This site on a bacterial DUF1801 domain-containing protein posed a problem of mixed chemistry. Methionine and tyrosine side chains lay among histidines, a lysine and exposed backbone, spread over helices, strands and loops. A binder had to cover the nonpolar surface while finding partners for the polar groups it buried. All structures and binding outcomes described here were computed, not measured.

Target sequence: METFLVKLSEEEKDIINTMRKIILETDLKVKERVGDIMSSKNCFLYEEDGVFKYGLAKTKNHFTFHSMVMYANPPVHKFIVENSKSLKIQKGCINFNTSNEFPLELFKEFLTISAKTDFTPVINHYKTKK

Starting binder, a 119-residue nanobody: QVQLQESGGGLVQAGGSLRLSCAASGSTLDGYDIGWYRQAPGKLRELVAAIDILGITKYADSVKGRFTISRDNAKNTVYLQMNSLKAEDTAVYYCNAENALDPDEPDYWGQGTQVTVSS

A model of the two together, with the target as the first chain:
């Protein structure tokens, strides 16, 4: 089964594929796989040591970038909130679309900060919880 | 759909203890941020204690050191241990579940359980 890309316009594909490239080039610790994120099917998941770290998903009328780094680290969340003009940002996810794009230079800066943030506490939580 | 049911409220003497429970059905709680809120007559609802997916807790200043929130994902239940209760703790206590990783999912609320602290 292919990813949600097959249902997108060329403009949307270009945006998503550029974000995928940025993630993989910026955070060298993650591996990409295809899977489901909650009710969203055939998404891109990025895992460090087998633990979910980021996700790119398509919902009804928008795309969502998921981040356990942002969820677990208030300074990372504060960075993106303070540097965003119009993105809809929750504790663990950021919503965007073609009319309100995630600026790619901001996205790369956000990924750079995220990759430098110690993800070990989250990994340990999911691998050692009893 | 998540359904939340609070229990453990009641009448207790000042200085006493109660343990509130929030049991969930319809879905597991392990993907949700959970909060206990309270509302006294004539007052706004206020956050009392919260616990996130990773187990990190926070408390209102008025309850720090007296109340402890915990979660037991295996029992699909969150608890609020309330010690050294005071008259000002009298309120209806509500459980809230929020999926901070899903922008399209609404918050869920229980029906509330009454806590009454008497002297």
């Amino acid at each position: 089964m292919e990813t949600f890309l097959v249902k997108l316009s060329e403009e949307e594909k270009d945006i998503i594929n550029t974000m995928r490239k940025i993630i993989l080039e910026t955070d060298l610790k993650v591996k990409e796989r295809v899977g489901d994120i909650m009710s969203s099917k055939n998404c891109f998941l990025y895992e460090e040591d087998g633990v979910f770290k980021y996700g790119l998903a398509k919902t009804k009328n928008h795309f969502t970038f998921h981040s356990m780094v942002m969820y677990a680290n208030p300074p990372v969340h504060k960075f993106i909130v303070e540097n965003s003009k119009s993105l809809k940002i929750q504790k663990g996810c950021i919503n965007f679309n073609t009319s309100n794009e995630f600026p790619l230079e901001l996205f790369k800066e956000f990924l750079t900060i995220s990759a430098k943030t110690d993800f070990t506490p989250v990994i340990n939580h999911y691998k050692t919880k009893k | 759909q998540v359904q939340l049911q609070e229990s453990g409220g009641g009448l207790v003497q000042a200085g006493g203890s109660l343990r509130l429970s929030c049991a969930a059905s319809g879905s597991t709680l392990d993907g949700y941020d959970i909060g206990w809120y309270r509302q006294a007559p004539g007052k706004l609802r206020e956050l009392v204690a919260a616990i996130d997916i990773l187990g990190i807790t926070k408390y209102a200043d008025s309850v720090k050191g007296r109340f402890t929130i915990s979660r037991d994902n295996a029992k699909n239940t969150v608890y609020l241990q309330m010690n050294s209760l005071k008259a000002e703790d009298t309120a209806v206590y509500y459980c809230n579940a929020e999926n901070a990783l899903d922008p399209d999912e609404p918050d869920y609320w229980g029906q509330g359980t009454q806590v009454t602290v008497s002297s």

Residues are numbered sequentially along each chain, not by an antibody scheme. In the starting model, binder D33 in CDR1 and D52, I53 and L54 in CDR2 gathered around Y71, on a target helix. Binder residues 100 to 103, in CDR3, extended across neighbouring strands and loops. Each trial made one or more replacements in the running best, initially this starting design.

## Trial 1: Position 33

Variant D33H behaved as a severely compromised binder in the prediction. Binder D33 had rested against target Y71, hydrogen-bonded to it and formed a salt bridge with target K91. The variant could not be placed reliably on the target. Histidine is bulkier and carries no negative charge, so it probably could not reproduce this arrangement.

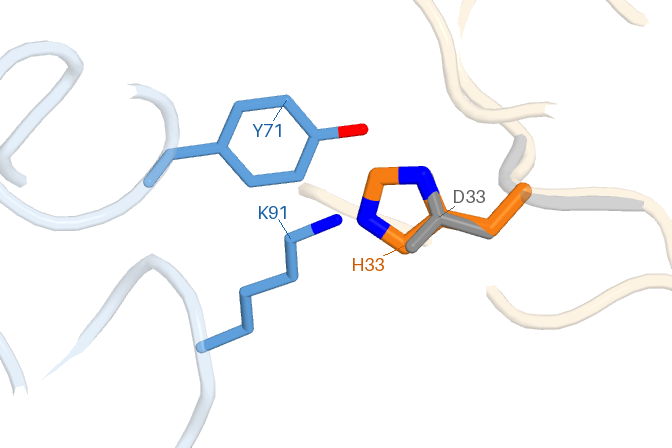
D33H is overlaid on the earlier pose beside target Y71 and K91, with the old side chain gray, the new one orange and target residues blue. These views use one predicted model apiece and draw its polar contacts as dashes; a bond that most other predictions lack is treated as absent in the text.

## Trial 2: Positions 53, 54 and 100

With I53V/L54R/A100K, predicted binding came out far weaker than for the running best. Binder I53 and A100 had both contacted target Y71, while L54 had covered target M68, Y71, A72 and H125. No dependable binding geometry emerged. Arginine on a largely nonpolar patch and lysine near target K91 were both plausible liabilities, but their effects were not separated.

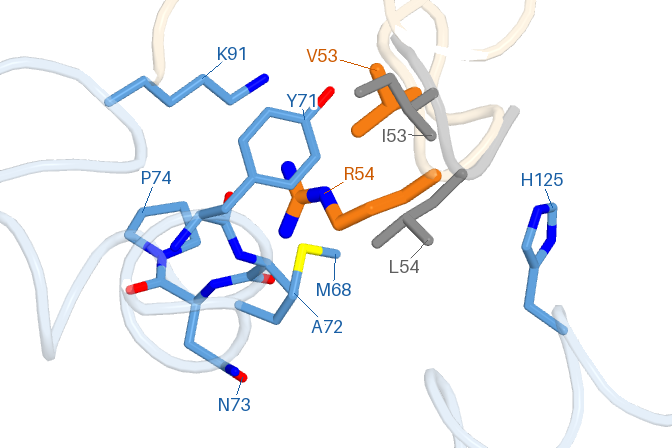
L54R and I53V are overlaid on the earlier pose near target M68, Y71, A72 and H125.

## Trial 3: Positions 53 and 54

Binding was evaluated for I53F/L54F, which was predicted to hurt it greatly. Both CDR2 side chains had lain against target Y71, and the variant's position on the target was uncertain. Because phenylalanine is also hydrophobic, the difficulty may have been fitting two adjacent rings where aliphatic groups had been.

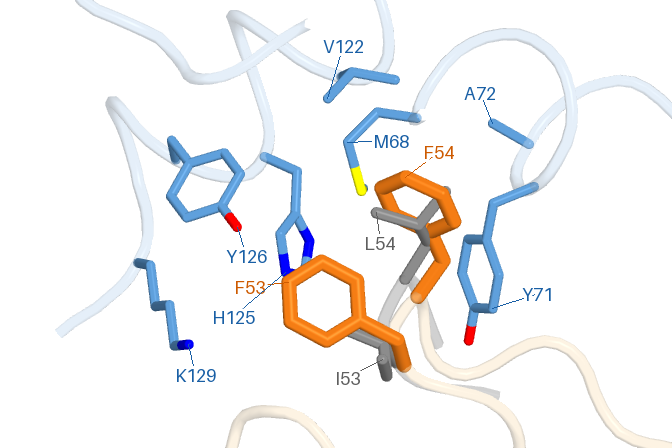
L54F and I53F are shown with target M68, Y71, A72, H125 and Y126.

## Trial 4: Position 53

Should I53L be made, the model indicated, recognition of the target would continue essentially unaltered. Like isoleucine, leucine contacted target Y71 and kept backbone hydrogen bonds to Y71 and H125, consistent with a role that tolerated either isomer. Elsewhere, binder D33 lost its salt bridge to target K91, and A100 lost its contacts with target K91 and G92, at no evident net cost. The running best retained I53.

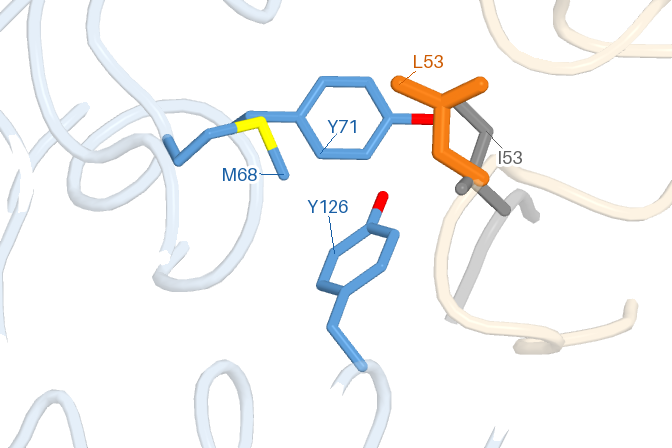
I53L is shown with target M68, Y71 and Y126.

## Trial 5: Positions 33 and 54

Our model suggested that D33E/L54R strongly hindered recognition of the target, and it offered no trustworthy complex. Glutamate preserved the charge of binder D33 but lengthened its reach, possibly misaligning it with target Y71 and K91. Arginine again put a charge where L54 had covered the target's helical patch. Either could have been responsible.

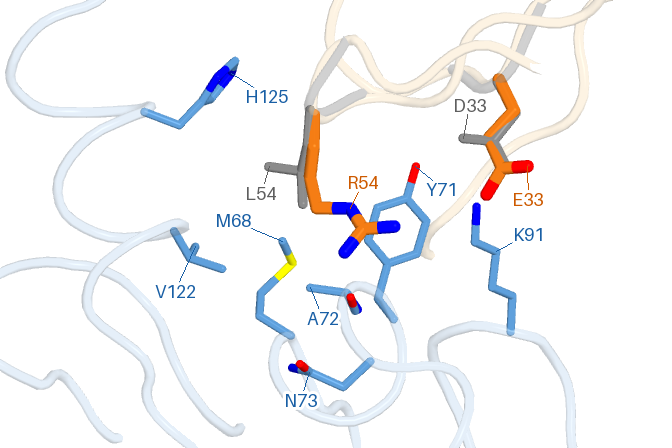
L54R and D33E are overlaid on the earlier pose near target M68, Y71, K91 and H125.

## Trial 6: Position 101

Variant L101W behaved as an improved binder in the prediction. Binder L101, in CDR3, had contacted target M38, M68, Y71 and G92. Tryptophan kept these partners and also lay against target F52, H66 and S67, although the backbone hydrogen bond to H66 disappeared. The broad indole ring probably filled a space that leucine had only partly occupied.

Among smaller shifts, the backbone hydrogen bond to target H125 passed from binder I53 to L54. L101W was carried forward.

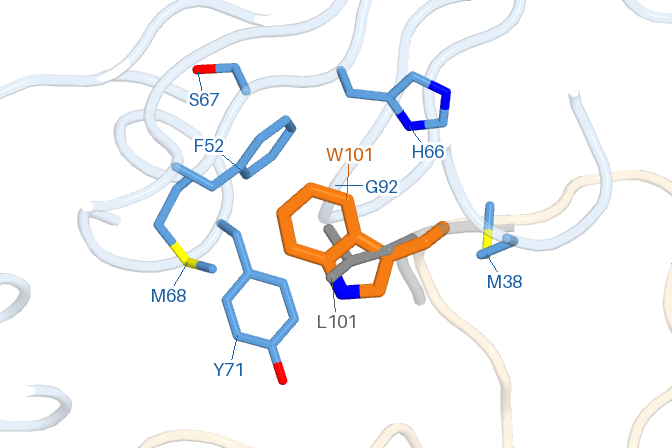
L101W is shown with target M38, F52, H66, S67, M68, Y71 and G92.

## Trial 7: Positions 33, 54 and 101

With D33E/L54A/W101L, computed binding came out much weaker than for the running best. The variant had no well-defined placement. Returning to leucine gave up the wider coverage of W101, but the starting design had docked with L101. The loss of a defined complex therefore more likely involved the longer acid at 33, or an alanine at 54 too short to span the target helices from Y71 to Y126.

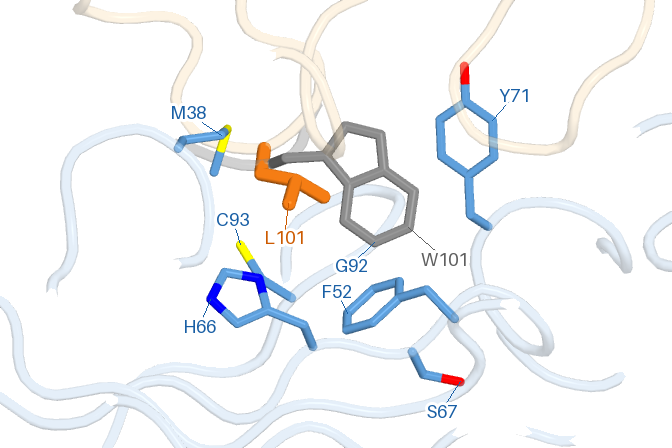
W101L is shown with target M38, F52, H66, Y71 and G92.

## Trial 8: Positions 52 and 102

Binding was evaluated for D52M/D102T, which hurt it severely in the model and left the docking unresolved. Binder D52 had contacted target Y71 and paired with target K91, whereas D102 had only grazed target Q90 and C93. A long, uncharged methionine at the more engaged position was the likelier cause, though it was not tested alone.

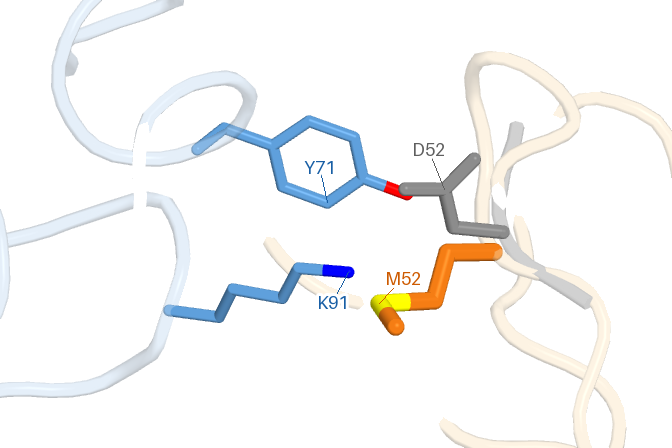
D52M is overlaid on the earlier pose beside target Y71 and K91.

## Trial 9: Position 104

Should D104G be made, recognition was expected to deteriorate sharply. Binder D104, in CDR3, had made only marginal contact with target T59 and H62. Glycine made no persistent contact, and neighbouring P103 gained one with target Q90. These small changes did not explain so large a loss. Glycine may have loosened the loop, or the acid may have supplied a useful longer-range attraction.

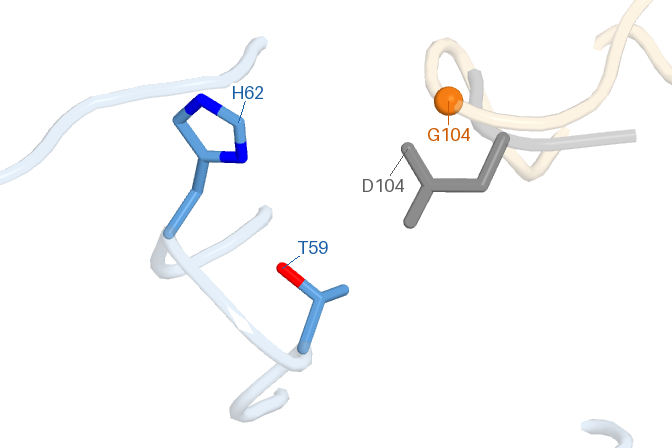
D104G is shown with target T59 and H62.

## Trial 10: Positions 100 and 102

Our model suggested that A100P/D102S enhanced recognition of the target. Proline preserved the contact of binder A100 with target Y71 and its main-chain hydrogen bond with target G92. S102 formed a backbone hydrogen bond to target Q90, which aspartate had merely brushed. Binder Y32 also reached target M38, and I53 engaged target M68 and H125.

Proline may have stiffened CDR3 in a suitable shape, and serine may have let it approach more closely. Neither was isolated, and both were carried forward.

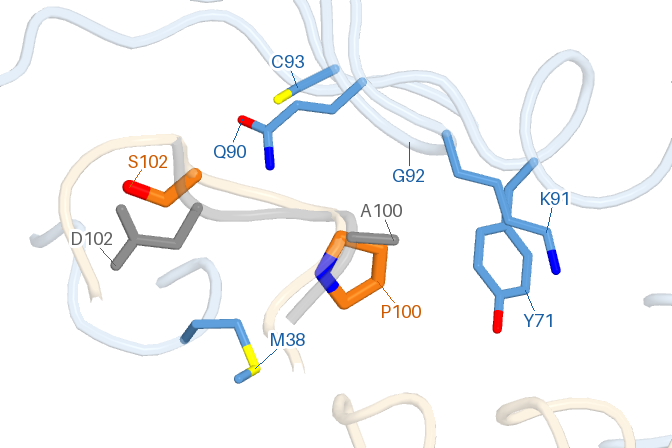
A100P and D102S are shown with target Y71, Q90, K91, G92 and C93.

## Trial 11: Positions 54 and 99

Variant L54F/N99L behaved as a badly compromised binder in the prediction, and it docked differently. Binder F54 left the helical patch around target A72, V122, H125 and Y126. It settled against target F52, H66, S67, M68, Y71 and G92, where W101 had been, with a main-chain hydrogen bond to target M38. Binder L99 lost the backbone hydrogen bond that N99 had made to target Q90. The relocation suggested that this pocket attracted aromatic rings, but occupying it from CDR2 did not make up for the original arrangement.

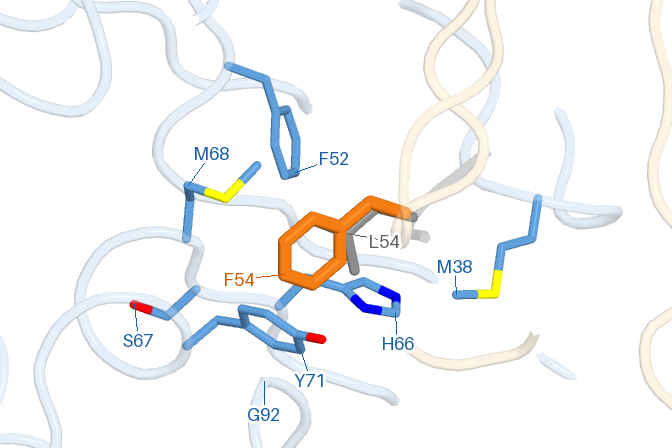
L54F is shown with target M38, F52, H66, M68 and Y71, with the old binder overlaid on the new pose.

## Trial 12: Position 32

With Y32Q, modelled binding came out weaker than for the running best. Binder Y32, in CDR1, had leaned against target M38, and glutamine found no lasting partner. Binder I53 also lost target M68, and W101 lost target F52 and H66. The tyrosine ring therefore seemed to support neighbouring residues as well as meeting the methionine. Y32 was retained.

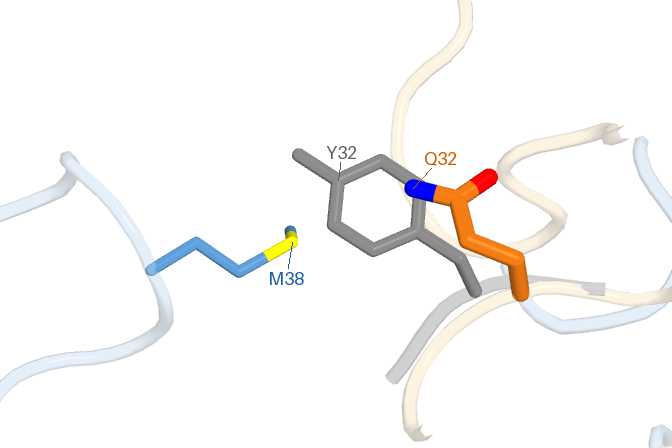
Y32Q is shown with target M38.

## Trial 13: Positions 31, 103 and 107

Binding was evaluated for G31F/P103A/D107P, which was predicted to help it. Binder P103 had contacted target H62 and N95, whereas A103 lay against target Q90. Neither F31 in CDR1 nor P107 in CDR3 engaged the target consistently. Binder P100 gained target K91, while Y32 lost target M38, W101 lost target F52, and D52 lost its salt bridge.

These contacts did not readily account for the gain, which may have reflected altered loop conformations. All three replacements were carried forward, with their individual contributions unknown.

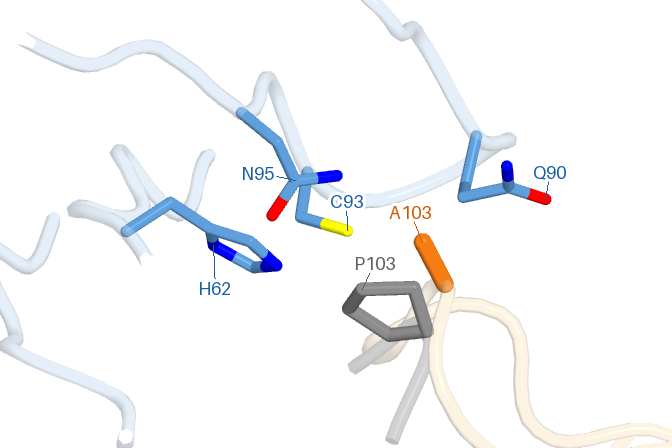
P103A is shown with target H62, Q90, C93 and N95.

## Trial 14: Positions 31, 53 and 102

Should F31S/I53L/S102G be made, the model indicated, recognition would deteriorate greatly. Binder residue 31 stayed clear of the target, L53 kept target Y71 but lost M68, and G102 only skimmed target Q90. Binder A103 also lost its contact with Q90. Since I53L had been neutral in an earlier background, added flexibility from glycine or removal of F31 was the more plausible cause.

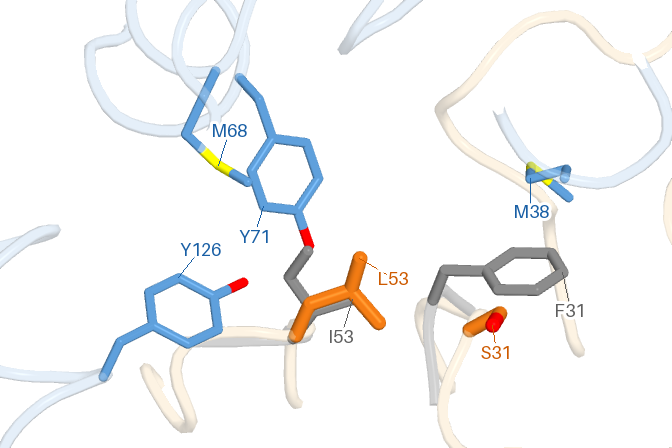
I53L and F31S are shown with target M38, M68, Y71 and Y126.

## Trial 15: Position 54

Our model suggested that L54E severely hindered recognition of the target. Binder L54 had contacted target Y71, A72, V122, H125 and Y126 and made a backbone hydrogen bond to H125. Glutamate lost all of these and touched only target M68. This isolated replacement supported the inference that the patch favored a nonpolar side chain, since a carboxylate is costly to remove from water.

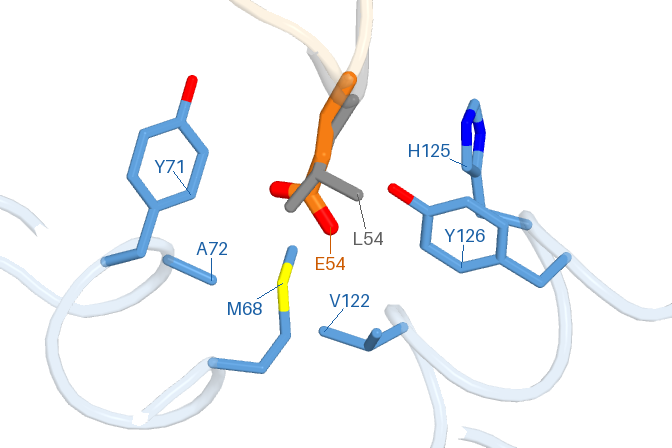
L54E is shown with target M68, Y71, A72, V122, H125 and Y126.

## Trial 16: Positions 52, 53 and 101

Variant D52F/I53F/W101M behaved as a greatly compromised binder in the prediction, with no credible docked structure. It added two rings where binder D52 and I53 had adjoined target Y71, and exchanged the broad indole of W101 for a narrow, flexible chain. Crowding in CDR2 and an underfilled pocket could each have contributed.

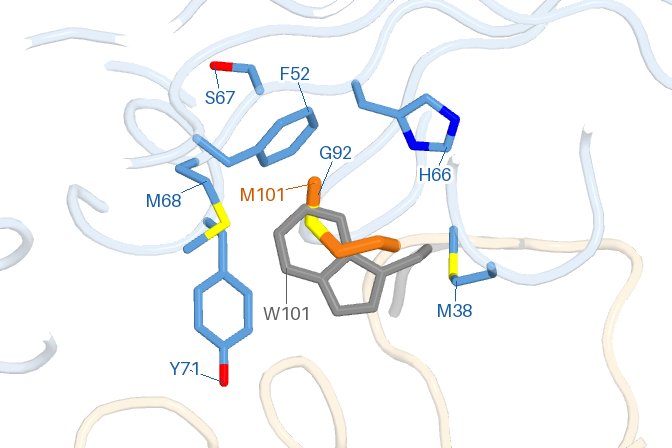
W101M is shown with target M38, F52, H66, M68 and Y71.

## Trial 17: Position 100

With P100V, predicted binding came out far weaker than for the running best. Valine kept the contact with target Y71 and the main-chain hydrogen bond with G92 but lost target K91. Binder W101 lost target Y71 while gaining F52, and D104 gained a hydrogen bond to target H62. Alanine and proline had both been accommodated here, so the branched valine may have nudged the adjacent tryptophan out of place. P100 was retained.

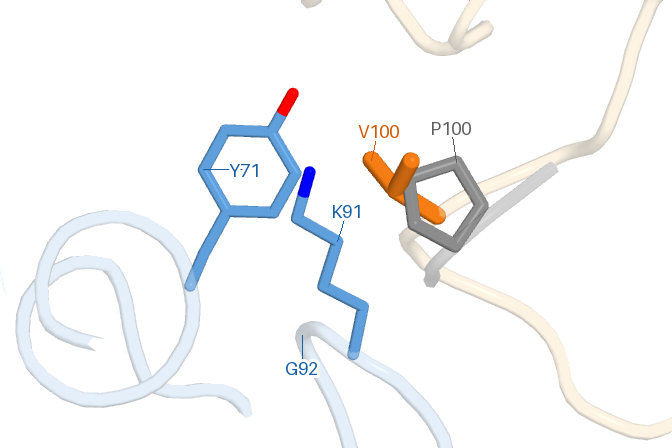
P100V is shown with target Y71, K91 and G92.

## Overall best design

The best design came from trial 13 and carried G31F/A100P/L101W/D102S/P103A/D107P. It was predicted to bind far better than the starting nanobody, with a confidently modelled interface.

Final sequence: QVQLQESGGGLVQAGGSLRLSCAASGSTLDFYDIGWYRQAPGKLRELVAAIDILGITKYADSVKGRFTISRDNAKNTVYLQMNSLKAEDTAVYYCNAENPWSADEPPYWGQGTQVTVSS

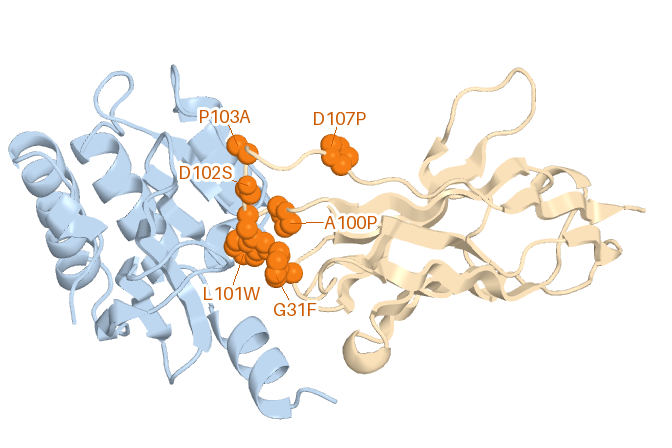
The final complex is shown with the target pale blue, the binder pale orange and side chains that differ from the start as orange spheres.

## What the predictions favored

The interface centred on target Y71, which was enclosed by binder D33, D52, I53, L54, P100 and W101. The predictions favored tryptophan at 101 to cover target M38, H66, S67, M68 and G92, and leucine at 54 to span the helices from A72 to Y126. Position 53 accepted isoleucine or, in the starting background, leucine. Aspartate suited 33, beside target Y71 and K91, and also 52, although that residue's salt bridge appeared dispensable.

Around this core, the predictions favored tyrosine at 32, proline at 100 and aspartate at 104, with small residues at 102 and 103 supported only in combination with other changes. They disfavored histidine at 33, glutamate at 54, valine at 100, glycine at 104 and glutamine at 32. Arginine at 54 and added phenylalanines in CDR2 also fared poorly, though always alongside other replacements.